# Side-chain swaps in an antibody Fv against cytochrome c

The target was cytochrome c from Burkholderiales, with this sequence: MRRHATALFAVLLVLAGHVMSAQFEVDSDLMRNIEDTTKSLDSNVSLKDAKSAAAEAKELATLFAQVEDFYARKGDATDAVGFSRKTHDLAEQVIKAVDAGDYDTASTTVIALARSCKSCHEVYKK

The starting Fv, numbered sequentially along each chain, was: VH: EVQLVQSGAEVKKPGASVKVSCKASGYNFTSYFIHWVRQAPGQGLEWIGGIFPNLNFGYYRRKFQGRVTMTADTSTSTVYMELSSLRSEDTAVYYCARDKKRKKGGLSSMAYWGQGTLVTVSS VL: DVQVTQSPSSLSASVGDRVTITCRSSQSDDDMNILITYSWYLHKPGKAPQLLIYDASTRASGVPDRFSGSGSGTDFTLTISSLQPEDFATYYCLQSDPDPDTFGQGTKVEIK

Predicted complex (target, then binder):
Amino acid sequence: MRRHATALFAVLLVLAGHVMSAQFEVDSDLMRNIEDTTKSLDSNVSLKDAKSAAAEAKELATLFAQVEDFYARKGDATDAVGFSRKTHDLAEQVIKAVDAGDYDTASTTVIALARSCKSCHEVYKK
Amino acid sequence: EVQLVQSGAEVKKPGASVKVSCKASGYNFTSYFIHWVRQAPGQGLEWIGGIFPNLNFGYYRRKFQGRVTMTADTSTSTVYMELSSLRSEDTAVYYCARDKKRKKGGLSSMAYWGQGTLVTVSS
Amino acid sequence: DVQVTQSPSSLSASVGDRVTITCRSSQSDDDMNILITYSWYLHKPGKAPQLLIYDASTRASGVPDRFSGSGSGTDFTLTISSLQPEDFATYYCLQSDPDPDTFGQGTKVEIK
């Protein structure tokens, strides 16, 4: 790479790293997004809308991997780490059930996911 | 036909453990959450927790956390509730229950119940 | 912890009476309310509980139309429009806020 291209890439990488590290927070806006997405996921599973249900479950899986990482780095929330991992695994199970056309399993998995979300929210409120 | 058949009555001493079984039939075992509910003499119904058999995940009321473990055996379509460090106040009838099949937009409710298992804790 | 309180704790009634039982939750606006719902159960000694009402107002299969449920938010009501001899039992509401599920303390309906 030429010297100017190398300098430009280095500047972009630093800015991207700072933006990424500063953006993820466990806050009330995230919790409302999780609540709304979980309600929408339940509705889309009940409608057998496989595309929308899989997309929302994937969003929740990604979010709860980030929540798990946040609490693991915070270092004083062992319960929240556990609930976040459980919720992530349940979101992945919703995707698998929807892909298999097993909407009875998908529907009850969303209920179990909601139980885990509530448990993680209770740690957040503390 | 959905059926939940529980193990028989048990008599235990304080400090022991009890393991109650609930054998399910007539539906896809891994697709439904199973609740455990108890009633002590002269008391109301008390939710203990439940299990999602698909991933073998237990969910417990805080007061039972650390004393209760729920497990599922998919090969026998059976869930188990084990309660340890038994006290006299744990004397109760223990029920397993399955949620109603959800229709479009509906939420779960305990529509199918086992026959109950009396657990007596006495010296 | 969420508290679910039924009123009254007991009542005496005659066949043909209209009976109303209320259920109130201590659930706050700050709680996550993903899939919260209410249901009502009938329980007689020596028998398993029986689901009467789910989703606050929907009668379960085989439940007579003298049973009705209503309410929203944190206040829910079971009504028996004309009490029958088989209705003397203890009634429980359940809040299914998916962690935890919480029963009310029960309402015993006794013959007058």
């Amino acid at each position: 790479m030429r010297r100017h291209a190398t300098a430009l890439f280095a500047v972009l990488l630093v800015l991207a790293g700072h933006v990424m590290s500063a953006q993820f927070e466990v806050d009330s806006d995230l919790m409302r997004n999780i609540e709304d997405t979980t309600k929408s996921l339940d509705s889309n599973v009940s409608l057998k809308d496989a595309k929308s249900a899989a997309a929302e479950a994937k969003e929740l899986a990604t979010l709860f991997a980030q929540v798990e990482d946040f609490y693991a780095r915070k270092g004083d929330a062992t319960d929240a780490v556990g609930f976040s991992r459980k919720t992530h695994d349940l979101a992945e199970q919703v995707i698998k059930a929807v892909d298999a056309g097993d909407y009875d399993t998908a529907s009850t998995t969303v209920i179990a996911l909601a139980r885990s979300c509530k448990s993680c929210h209770e740690v957040y409120k503390k | 036909e959905v059926q939940l058949v529980q193990s028989g009555a048990e008599v235990k001493k304080p400090g022991a453990s009890v393991k109650v079984s609930c054998k399910a039939s007539g539906y896809n075992f891994t697709s439904y959450f199973i609740h455990w509910v108890r009633q002590a003499p002269g008391q109301g119904l008390e939710w203990i927790g439940g299990i999602f058999p698909n991933l073998n995940f237990g969910y417990y009321r805080r007061k039972f956390q650390g004393r209760v473990t729920m497990t599922a055996d998919t090969s026998t379509s059976t869930v188990y509730m084990e309660l340890s460090s038994l006290r006299s106040e744990d004397t109760a009838v223990y029920y397993c229950a399955r949620d109603k099949k959800r229709k479009k937009g509906g939420l779960s409710s305990m529509a199918y119940w086992g026959q109950g298992t009396l657990v007596t804790v006495s010296s | 912890d969420v508290q679910v309180t039924q009123s009254p704790s007991s009542l005496s009634a005659s066949v043909g009476d209209r009976v109303t039982i209320t259920c109130r939750s201590s659930q706050s606006d700050d709680d996550m309310n993903i899939l919260i719902t209410y249901s009502w159960y009938l329980h007689k000694p020596g028998k398993a509980p029986q689901l009467l009402i789910y989703d606050a107002s929907t009668r379960a299969s085989g439940v007579p139309d003298r049973f009705s449920g209503s309410g929203s938010g944190t206040d829910f009501t079971l009504t028996i429009s004309s009490l029958q001899p088989e209705d003397f039992a203890t009634y429980y509401c359940l809040q299914s806020d998916p962690d935890p599920d919480t029963f009310g303390q029960g309402t015993k309906v006794e013959i007058k």

All structures and effects on binding were computed rather than measured.

## Trial 1

The variant with heavy N to G at position 28, heavy Y to S at 32, light D to S at 97 and light D to R at 99 was predicted to engage the target far less strongly than the start, which remained the working design. Light D97 had formed a salt bridge with target K118, and light D99 had lain against target R115 and K118. Removing two acids and adding arginine beside these basic residues may have caused repulsion, although no reliable binding geometry emerged to show it.

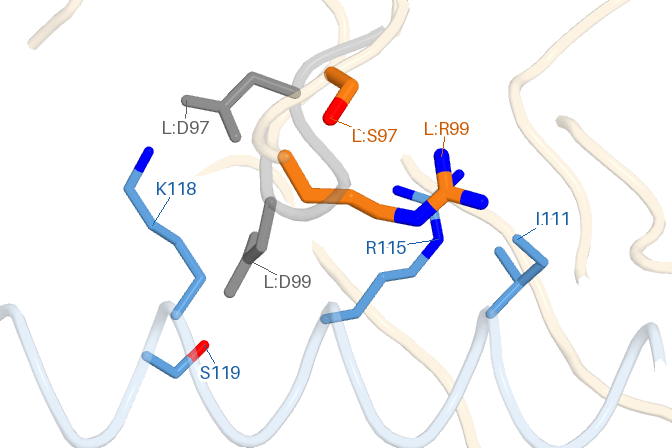
Light D to R at 99 and D to S at 97 are overlaid on the earlier pose near target R115, K118 and S119, with old side chains gray, new ones orange and target residues blue. In every panel, a dashed line is a polar contact in that particular model; the description keeps to bonds found in a majority of the models.

## Trial 2

The binder was modified through heavy F to Y at position 33 and light I to R at 34, and its predicted affinity fell sharply. Heavy F33 had rested on target R115, and light I34 against target E35, T38, A114 and C117. The variant could not be placed confidently. A long, charged arginine plausibly suited the isoleucine's site poorly, but the added tyrosine hydroxyl could also have mattered.

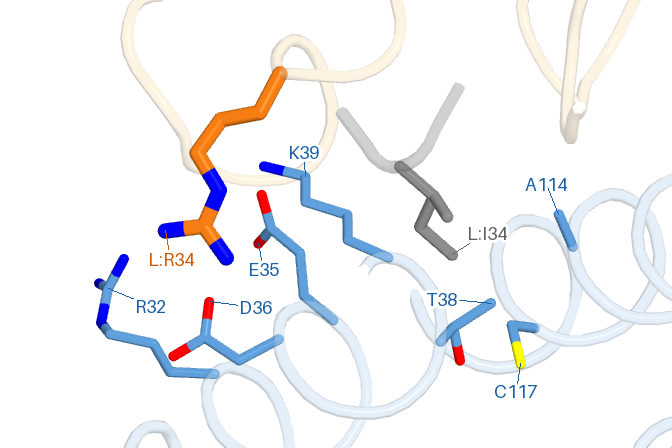
Light I to R at 34 is overlaid on the earlier pose near target E35, T38, A114 and C117.

## Trial 3

With heavy K to H at position 101, heavy G to N at 105, light D to E at 97 and light P to Y at 98, modelled engagement faded markedly. Heavy K101 and light D97 had paired with target D104 and K118, respectively, while the backbones of heavy G105 and light P98 had hydrogen-bonded to target S46 and R115. Histidine, usually neutral, probably replaced lysine's charge poorly, but the new contacts were uncertain.

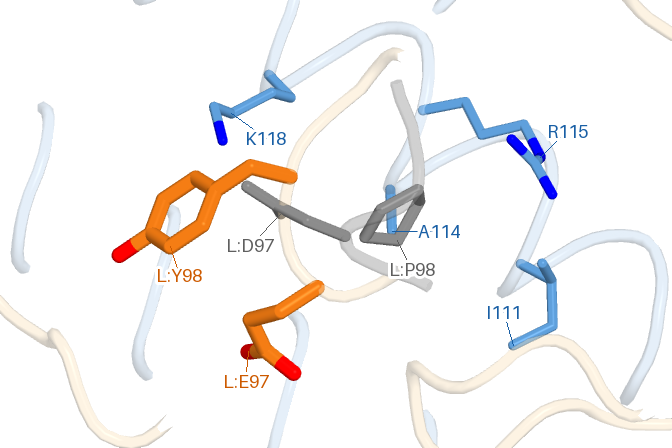
Light P to Y at 98 and D to E at 97 are overlaid on the earlier pose near target A114, R115 and K118.

## Trial 4

Once heavy Y to F at position 59, heavy K to F at 104, light D to P at 31 and light L to W at 35 were in place, the binder was predicted to bind more loosely. Heavy Y59 had hydrogen-bonded to target S116 and the A112 backbone, which phenylalanine, lacking a hydroxyl, could not do. Nor could proline keep light D31's salt bridge to target K125. No dependable structure showed which swap mattered.

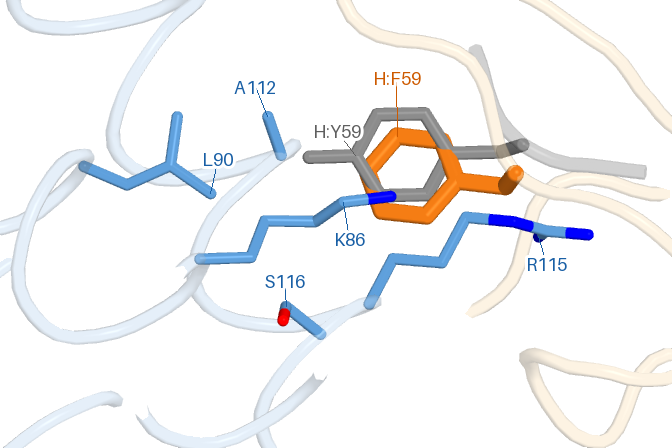
Heavy Y to F at 59 is shown with target K86, A112, R115 and S116.

## Trial 5

Incorporating heavy Y to H at position 32 and light D to E at 101 was predicted to reduce affinity. Heavy position 32 only grazed the target before and after, and light E101 kept the salt bridge to target R115. Elsewhere, heavy G58 and Y59 lost hydrogen bonds to target K86 and S116, suggesting an indirect cost.

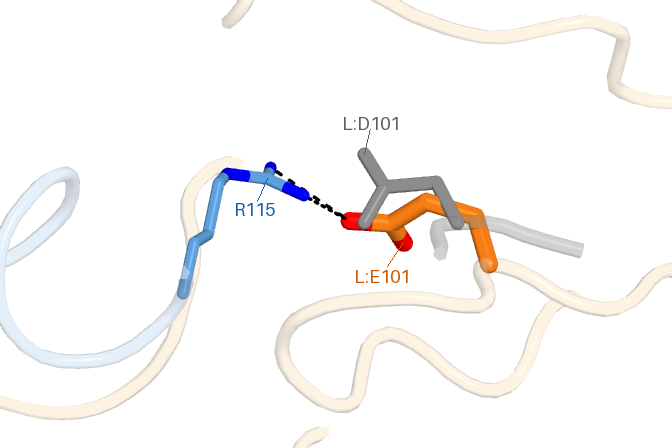
Light D to E at 101 is shown with target R115.

## Trial 6

The variant with heavy G to R at position 105 and light I to L at 34 was computed to engage the target far less strongly than the working design. It yielded no trustworthy pose. Glycine's flexibility may have enabled its backbone hydrogen bond to target S46, and leucine's different branching may have fitted poorly against target T38 and A114.

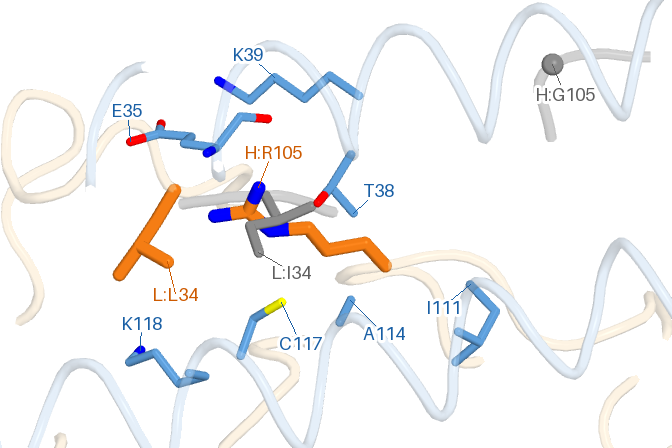
Light I to L at 34 and heavy G to R at 105 are overlaid on the earlier pose with target T38, I111, A114 and C117.

## Trial 7

The binder was altered through heavy L to A at position 107 and light L to T at 35, and its expected affinity dropped steeply. Light L35 had packed against target D42 and I111, whereas heavy L107 had made no lasting contact. Both swaps removed nonpolar bulk, perhaps leaving the interface underfilled, though the variant's placement was unresolved.

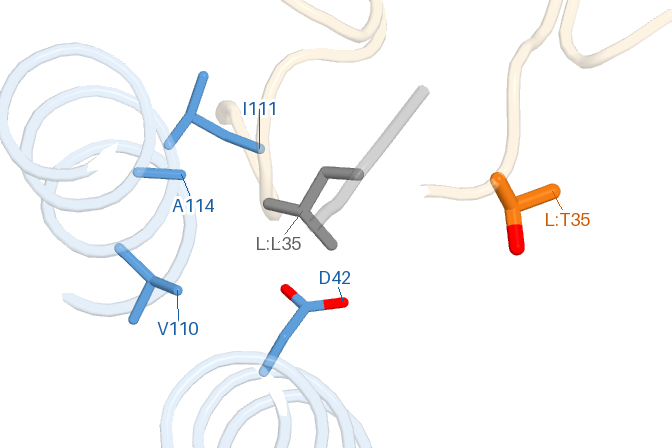
Light L to T at 35 is overlaid on the earlier pose near target D42, I111 and A114.

## Trial 8

With the heavy swaps N to Y at position 28, F to V at 33, Y to R at 59 and K to N at 101, predicted engagement weakened greatly. No firm pose emerged. Arginine in place of heavy Y59 would have faced the like charges of target K86 and R115, and neutral heavy N101 could not have kept the salt bridge to target D104.

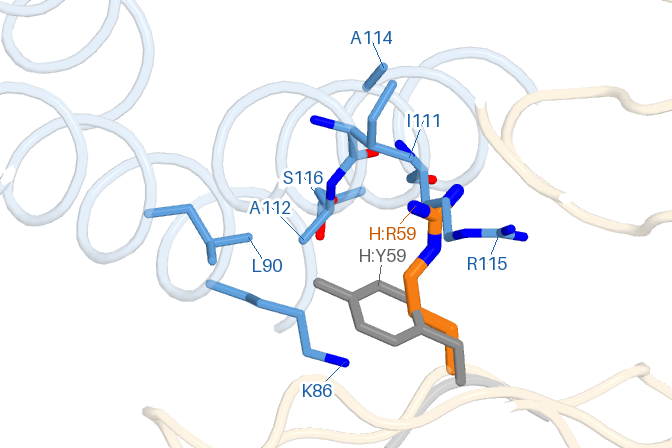
Heavy Y to R at 59 is overlaid on the earlier pose near target K86, A112, R115 and S116.

## Trial 9

Once heavy Y to M at position 59 and light M to K at 32 were introduced, modelled binding was much looser. Light M32 had nestled among target M31, E35, C117, K118 and H121. Charging that partly nonpolar site and removing heavy Y59's ring and hydroxyl were both plausible costs, but the complex was too uncertain to interpret.

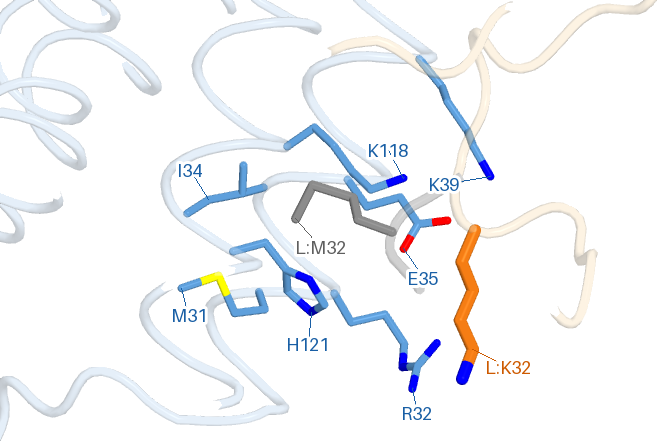
Light M to K at 32 is overlaid on the earlier pose near target M31, E35, K118 and H121.

## Trial 10

Incorporating heavy L to M at position 107 and light N to K at 33 was predicted to boost affinity greatly, and both swaps entered the working design. Where leucine had made no stable contact, heavy M107 packed against target I111 and R115, possibly because its flexible, unbranched chain reached farther. Light K33 retained the backbone hydrogen bond to target K39, and heavy G106 gained one to target D42. Neither swap was tested alone.

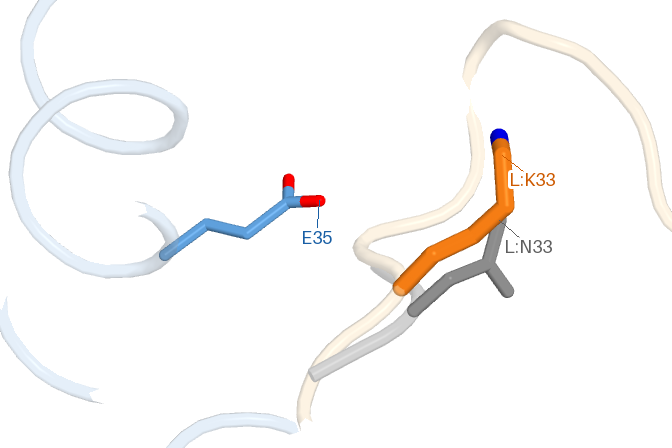
Light N to K at 33 is shown with target E35.

## Trial 11

The variant with heavy N to L at position 54 and light D to E at 101 was predicted to engage the target more strongly than the working design, and replaced it. Heavy N54 by then only brushed target Q93 and T105, whereas leucine packed against Q93. Light E101 still paired with target R115, and light K33 gained a backbone hydrogen bond to target E35. Either new contact may have helped.

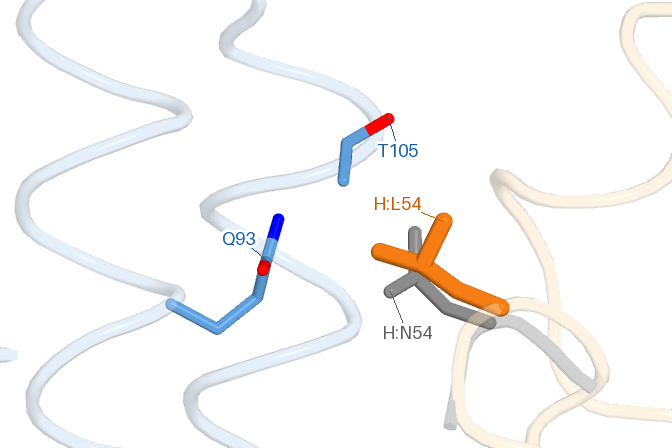
Heavy N to L at 54 is shown with target Q93 and T105.

## Trial 12

The binder was modified through heavy F to V at position 33, heavy K to R at 104, heavy S to N at 108 and light P to I at 98, and its computed affinity fell sharply. Heavy F33 had covered target I111, A112 and R115, but the smaller valine held none of them. Heavy S31 and Y32 also lost packing against target D104. These losses apparently outweighed gains such as light I98's contact with target I111.

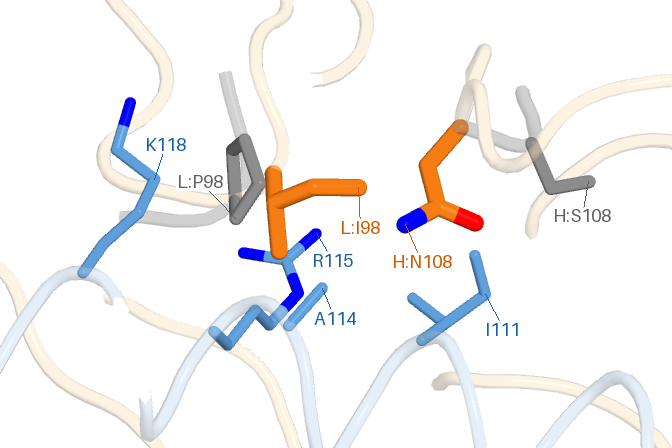
Light P to I at 98 and heavy S to N at 108 are shown with target I111, A114 and R115.

## Trial 13

With heavy Y to R at position 59 and light L to D at 35, predicted engagement faded severely. Tyrosine had lain against target K86 and R115, and leucine against target D42 and A114. Each swap therefore risked bringing like charges together, although no credible pose was available to confirm this.

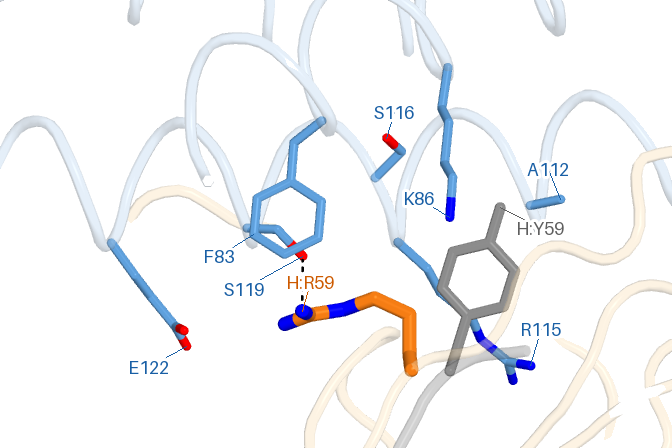
Heavy Y to R at 59 is shown with target K86, A112, R115 and S116.

## Trial 14

Once heavy F to L at position 52 and light D to E at 99 were made, the binder was expected to bind far more loosely. Heavy F52 had spanned target L90, T108, T109 and A112, while leucine reached only T108, suggesting that this patch suited a broad ring. Light E99 kept the hydrogen bond to target S119 but lost packing against K118, and heavy Y59 lost its bond to the target A112 backbone.

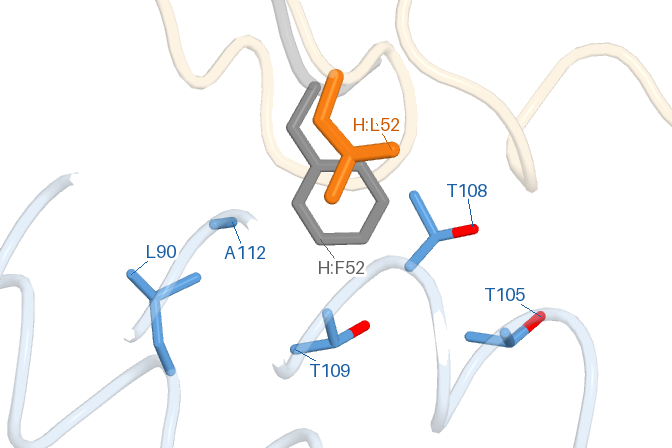
Heavy F to L at 52 is shown with target L90, T108, T109 and A112.

## Trial 15

Incorporating heavy G to P at position 58, heavy A to G at 111, light D to Q at 99 and light E to D at 101 was predicted to raise affinity, and all were kept. Light Q99 traded the hydrogen bond to target S119 for one to R115 and a backbone bond to K118. Heavy P58 made a backbone hydrogen bond to target K86, perhaps by stiffening its loop. Light D101 preserved the salt bridge to target R115, and heavy position 111 still made no persistent contact. The gains seemingly outweighed heavy G105's lost bond to target S46.

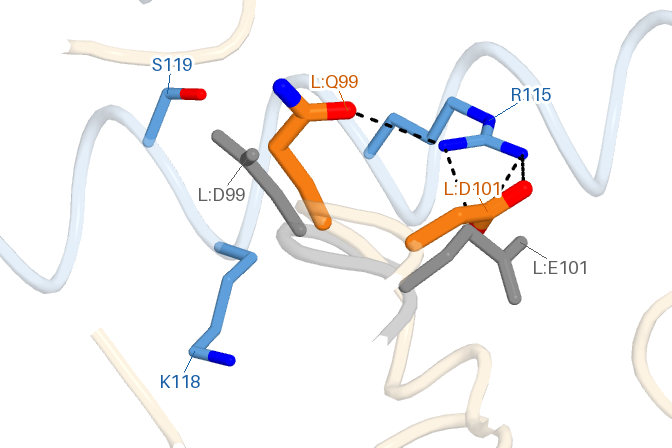
Light D to Q at 99 and E to D at 101 are shown with target R115, K118 and S119.

## What the predictions favored

The best design came from trial 15 and was predicted to bind far more strongly than the start: VH: EVQLVQSGAEVKKPGASVKVSCKASGYNFTSYFIHWVRQAPGQGLEWIGGIFPLLNFPYYRRKFQGRVTMTADTSTSTVYMELSSLRSEDTAVYYCARDKKRKKGGMSSMGYWGQGTLVTVSS VL: DVQVTQSPSSLSASVGDRVTITCRSSQSDDDMKILITYSWYLHKPGKAPQLLIYDASTRASGVPDRFSGSGSGTDFTLTISSLQPEDFATYYCLQSDPQPDTFGQGTKVEIK

It carried forward heavy L54, P58, M107 and G111 and light K33 and Q99, with light position 101 back at aspartate.

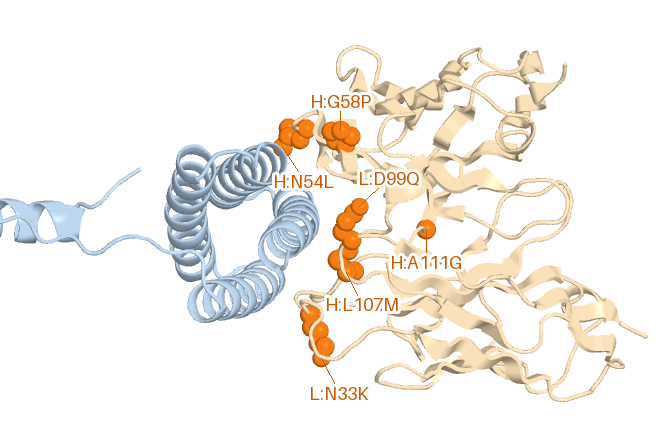
The final complex is shown with the target pale blue, the binder pale orange and side chains that differ from the start as orange spheres.

Against this helical surface, the predictions favored aromatic rings at heavy 33, 52 and 59, covering target L90, A112 and R115, with tyrosine at 59 adding hydrogen bonds. They favored nonpolar side chains at heavy 54 and 107 and light 32, 34 and 35, and proline at heavy 58 and light 98.

Complementary charges accompanied that packing: heavy K101 and R102 met target D104 and D42, while light D97 and D101 met target K118 and R115. Either acid at light 101 held its salt bridge, and neutral glutamine at light 99 offered hydrogen bonding.

Because swaps always came in groups, these preferences remained inferences. On balance, the predictions argued against shrinking the aromatic rings, placing arginine beside target K86 or R115, and putting charge at light 32, 34 or 35.